# Side-chain swaps in a minibinder against a Chishuiella acetyltransferase

The target is an acetyltransferase (GNAT) domain-containing protein from Chishuiella.

Target sequence: MIKRISRKNLDLEKYSTCLASAINYRIYAEYWYLDTLVGENWACYVWNDYEAIMPICYAKKLGIKYIIQPIYCQQLGVFHAENFSKEVFHQFEKKLHRNLVRSYHFNEENTVMFSPKGKHRVNQVLDISKSYDETFTSYSRNRRNEVRKAKKSNYKVVKVDKLDNFFRINADYDYLKKDQLEHKLTQSIINLVGLNIINVFEIYTEDEVLLGCQLEMISNNRIYNFAFARNQSEKNQQCSAFIIDFLIEKSSDKNLLFDFEGSMVTSINQFFKGFGTEEKNYTNYSNFSF

Starting minibinder: MNAVEVFIDYMRKNREKVKAMSIEEFLAEFLRSSSPEDREFYLQNEQFLRLAIHLFKRGDPRRFRRLERNFRKEYRRYRRRRR

All structures and binding outcomes here are computed rather than measured.

## Helix 4 and its neighbours

The first design swaps R to H at position 58 and R to V at position 63. Versus the running best, here the starting binder, it is predicted to bind more weakly. Both arginines originally rest against target L100, and binder R58 also hydrogen-bonds to the backbone of target H97, R98 and N99. Shorter side chains may lose that reach, but the variant cannot be placed reliably, and neither swap is isolated.

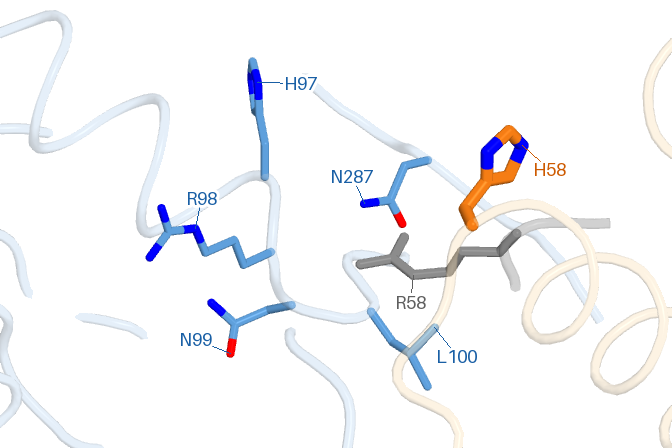
R to H at position 58 near target H97 to L100 and N287, with the old side chain gray, the new one orange and target residues blue. Throughout, dashed lines are the polar contacts of just the one model drawn; the text counts only contacts that most of the models share.

Where L to Y at position 51 and R to K at position 58 are made together, predicted affinity falls steeply. Binder L51 sits among target L62, I64 and F288, a nonpolar cluster that may not accommodate a larger ring bearing a hydroxyl. Lysine also offers fewer hydrogen-bond donors than arginine. With no dependable binding geometry, either explanation is tentative.

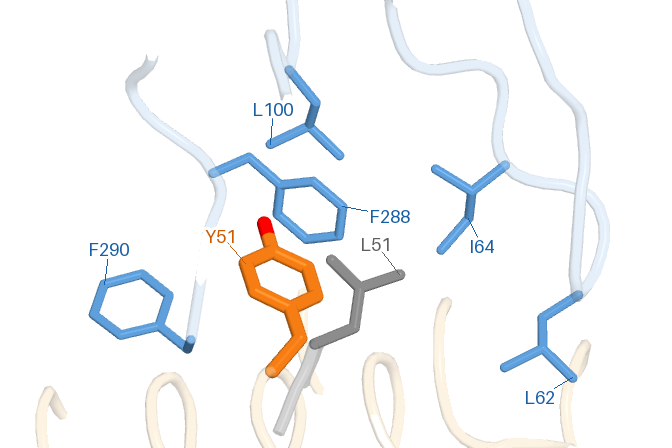
L to Y at position 51, with target L62, I64, L100, F288 and F290.

A design with R to K at position 50 and R to E at position 58 performs worse in the model than the running best. Binder R50 lies against target F290, and lysine keeps its charge. Glutamate at 58, however, cannot donate hydrogen bonds to backbone carbonyls. This may contribute, although the swaps are confounded and the new contacts uncertain.

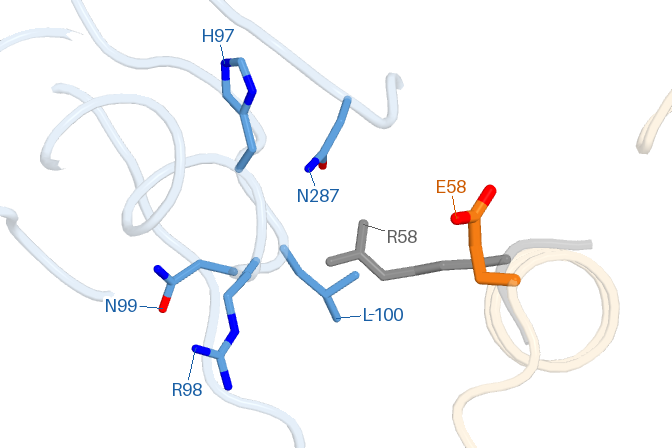
R to E at position 58, with target H97 to L100 and N287.

Versus the running best, the variant with H to M at position 54 is predicted to bind about equally well. Methionine keeps histidine's contact with target F288 and exchanges a hydrogen bond to the target N287 backbone for packing against target L100. Binder L51 leaves target F288, and binder R58 loses its bonds to target H97 and R98. Gains and losses may cancel, and the swap is set aside.

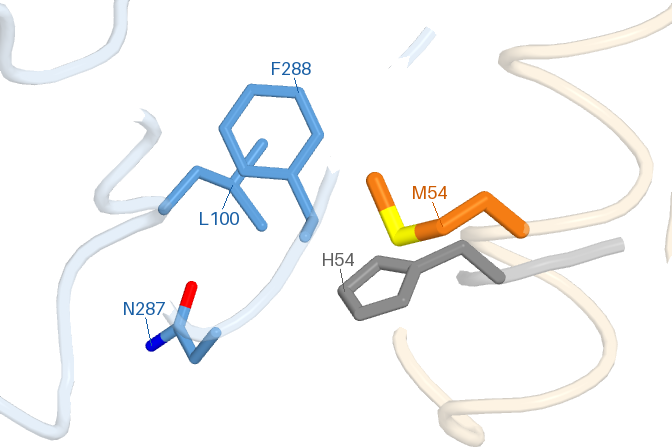
H to M at position 54, with target L100, N287 and F288.

Where L to A is made at both positions 51 and 55, computed affinity drops sharply. Between them, these leucines cover target L62, I64, F288 and L100. Alanines probably leave this hydrophobic surface poorly filled, and the model finds no convincing placement. The starting binder remains the running best.

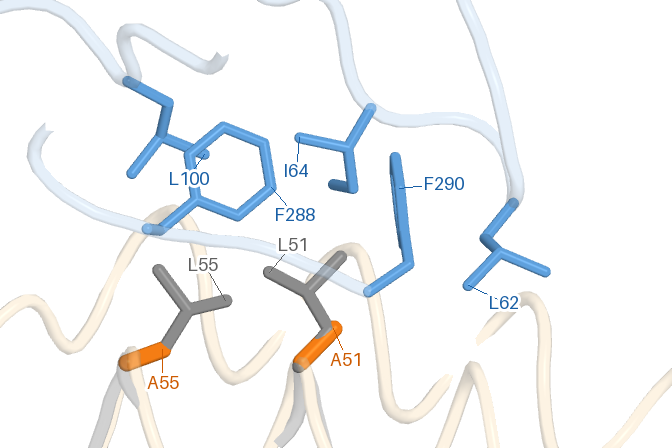
L to A at positions 51 and 55, laid onto the earlier design's pose, with target L62, I64, L100, F288 and F290.

## Facing target K61 and the C-terminal loop

The design with F to E at position 48 is predicted to perform far better than the running best. Phenylalanine touches only target L62, whereas glutamate keeps that contact and forms a salt bridge with target K61. Charge pairing at the edge of the hydrophobic patch plausibly explains the gain. Binder Q47 and L51 also settle against target K61, and binder L55 reaches target I64, although contacts with target H97, N287 and F288 are lost. This swap is carried forward.

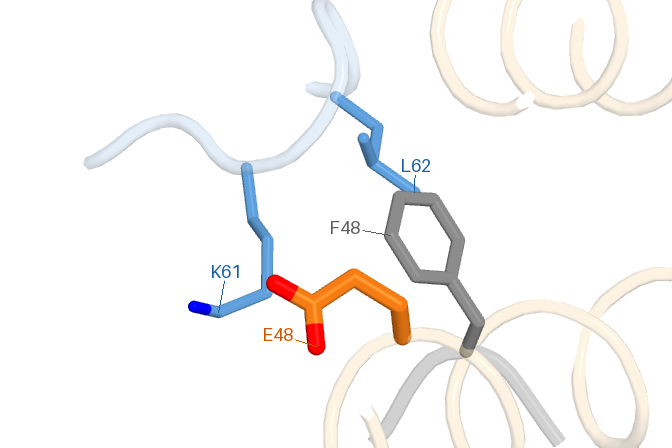
F to E at position 48, with target K61 and L62.

Versus this running best, a design with R to F at position 50 and F to Y at position 71 is expected to be the weaker binder. Position 50 still meets target F290, and position 71 still meets target L62, so the contacts do not explain the decline.

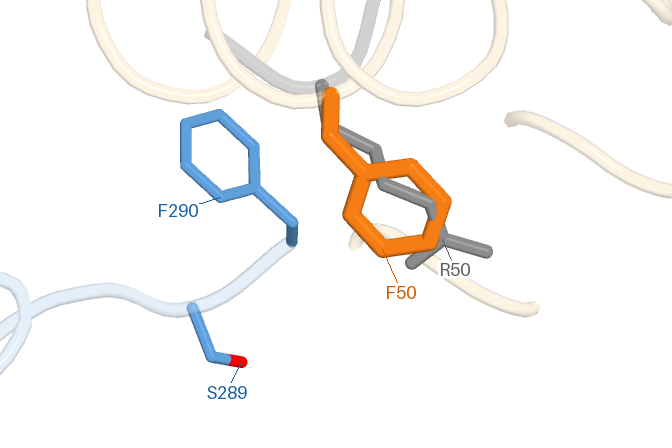
R to F at position 50, with target S289 and F290.

Where H to M at position 54 is made in the E48 background, modelled affinity climbs. Here histidine already lacks its bond to target N287, so replacing it may cost less than before. The flexible, nonpolar methionine lies against target F288 and S289, while binder L51 gains target F288 and F290, and binder I23 reaches target F290. Binder Q47 gives up its hydrogen bond to target K61 and its contact with target F290, and binder L55 leaves target L100. M54 joins E48 in the running best.

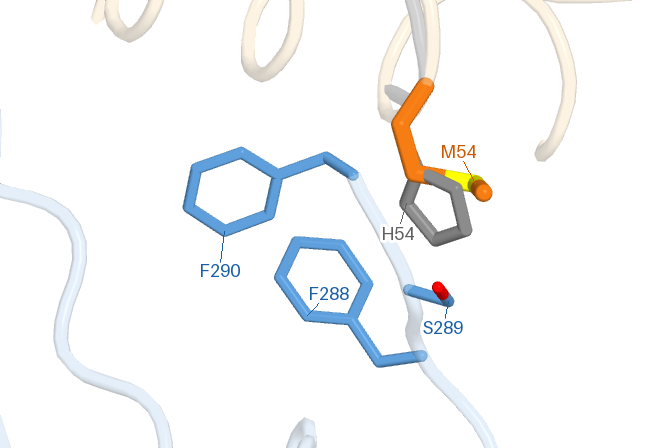
H to M at position 54, with the old binder laid onto the new pose beside target F288, S289 and F290.

## Helices 1 and 5

The variant with K to R at position 13 performs on par with the running best in the model. Neither residue at this helix 1 site makes a lasting target contact. Binder M54 loses touch with target S289 at no evident cost, and the swap is not retained.

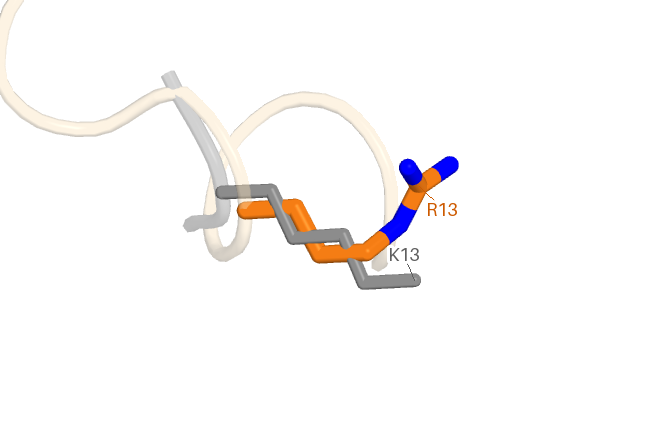
K to R at position 13, with no target residue near enough to draw.

Versus the running best, the design with R to L at position 79 is predicted to be a comparable binder. Neither side chain engages the target steadily from this end of helix 5, which may be why removing the charge matters little. Arginine stays.

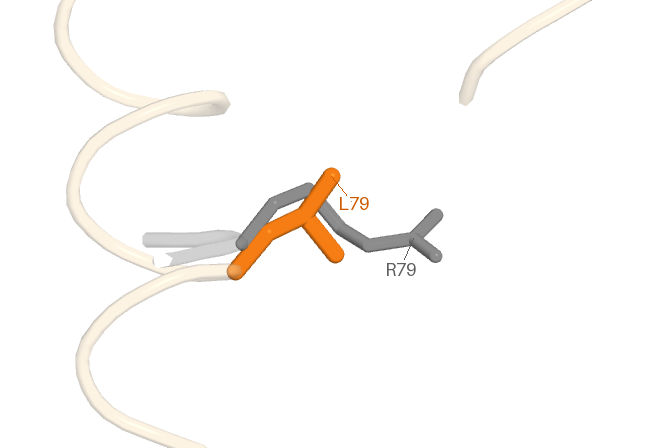
R to L at position 79, with no target residue near enough to draw.

Where R to I at position 66 is made, computed affinity is essentially preserved. Both residues lie against target G63 and I64, suggesting that this contact depends on aliphatic carbons more than on charge. The running best is unchanged.

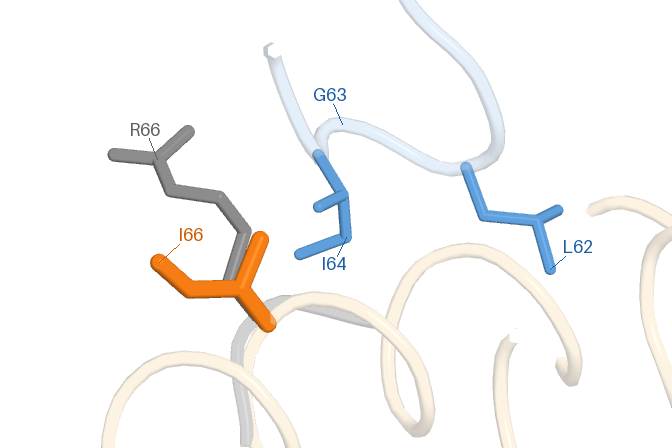
R to I at position 66, with target L62, G63 and I64.

## The shared face of helices 4 and 5

A design with R to V at position 58 and R to L at position 63 is predicted to outperform the running best. Valine keeps the contact with target F288 but loses arginine's hydrogen bond, by now directed at the target N287 backbone. Leucine keeps target I64, and both positions release target L100. Meanwhile, binder Q47 gains a hydrogen bond to target R102, and binder L51 regains target L62. Smaller, uncharged residues may suit these nonpolar partners, though neither swap can be credited alone. Both are carried forward.

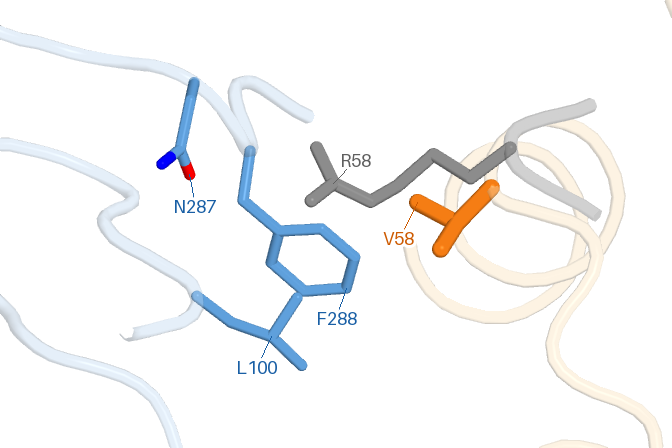
R to V at position 58, with target L100, N287 and F288.

Versus that running best, the variant with M to F at position 54 is expected to bind far more weakly. Methionine spans target F288 to F290, whereas phenylalanine meets target L100 and F288. Binder I23, L51 and L55 also lose target F290, L62 and F288, respectively. The rigid ring probably disturbs packing that a flexible chain accommodates.

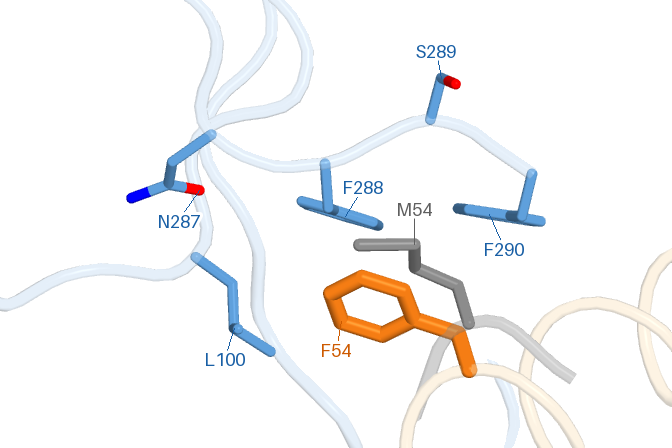
M to F at position 54, with target L100 and N287 to F290.

Where F to H at position 71 is made, predicted affinity falls markedly. Binder F71 rests against target L62, and the smaller, more polar imidazole is probably a poor partner for that leucine. The variant's own contacts cannot be assigned with confidence.

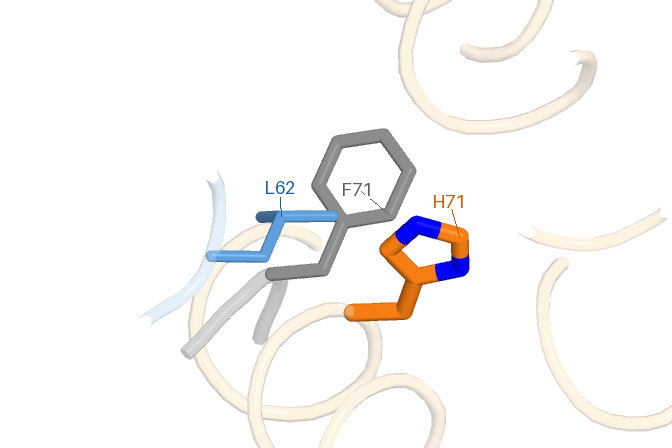
F to H at position 71, with target L62.

The design with L to M at position 67 performs about as well as the running best in the model. Both side chains contact target L62 and I64, so either aliphatic shape seems adequate, even though binder L51 loses target L62. Leucine is kept.

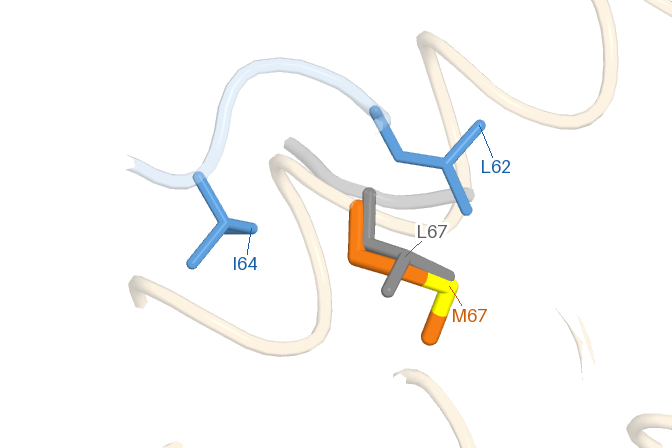
L to M at position 67, with target L62 and I64.

Versus the running best, a design with E to H at position 48 and L to E at position 51 is predicted to be much the weaker binder. The first swap removes the acidic partner of target K61. The second puts a charge where leucine touches target K61, L62, I64, F288 and F290. Either could be costly, but no reliable complex emerges and their effects cannot be separated.

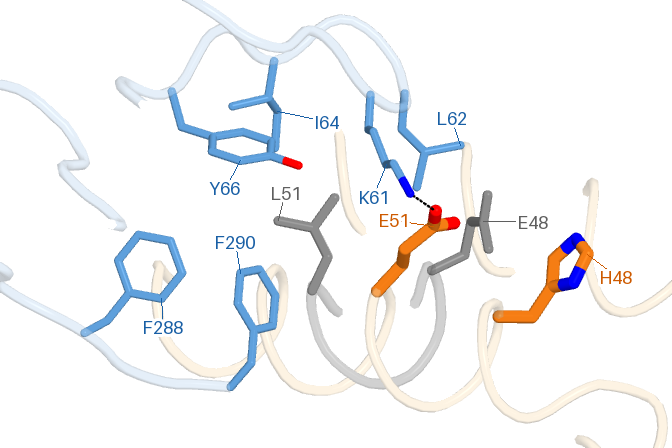
E to H at position 48 and L to E at position 51, with target K61, L62, I64, Y66, F288 and F290.

## The interface as a whole

The best design overall carries F to E at position 48, H to M at position 54, R to V at position 58 and R to L at position 63. Its interface is modelled with confidence, and it is predicted to bind far better than the starting binder.

Final sequence: MNAVEVFIDYMRKNREKVKAMSIEEFLAEFLRSSSPEDREFYLQNEQELRLAIMLFKVGDPRLFRRLERNFRKEYRRYRRRRR

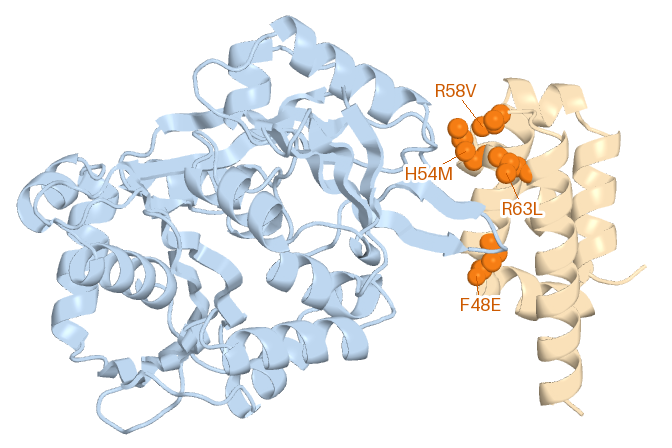
The final complex, with the target pale blue, the binder pale orange and side chains that differ from the start as orange spheres.

The predictions favor a hydrophobic face on helices 4 and 5 that covers target L62, I64, F288 and F290. Binder L51 is its centre, supported by a flexible methionine at 54, leucine at 55, leucine or methionine at 67, and phenylalanine at 71. Valine at 58 and leucine at 63 are favored as a pair. At the edge, glutamate at 48 pairs with target K61, while binder Q47 and N70 hydrogen-bond to target R102 and the target L62 backbone, respectively. Binder positions 13, 66 and 79 tolerate the swaps tried.

The predictions argue against phenylalanine at 54 and histidine at 71. On the less direct evidence of paired swaps, they also discourage a tiny, bulky or charged residue at 51, and giving up the acid at 48.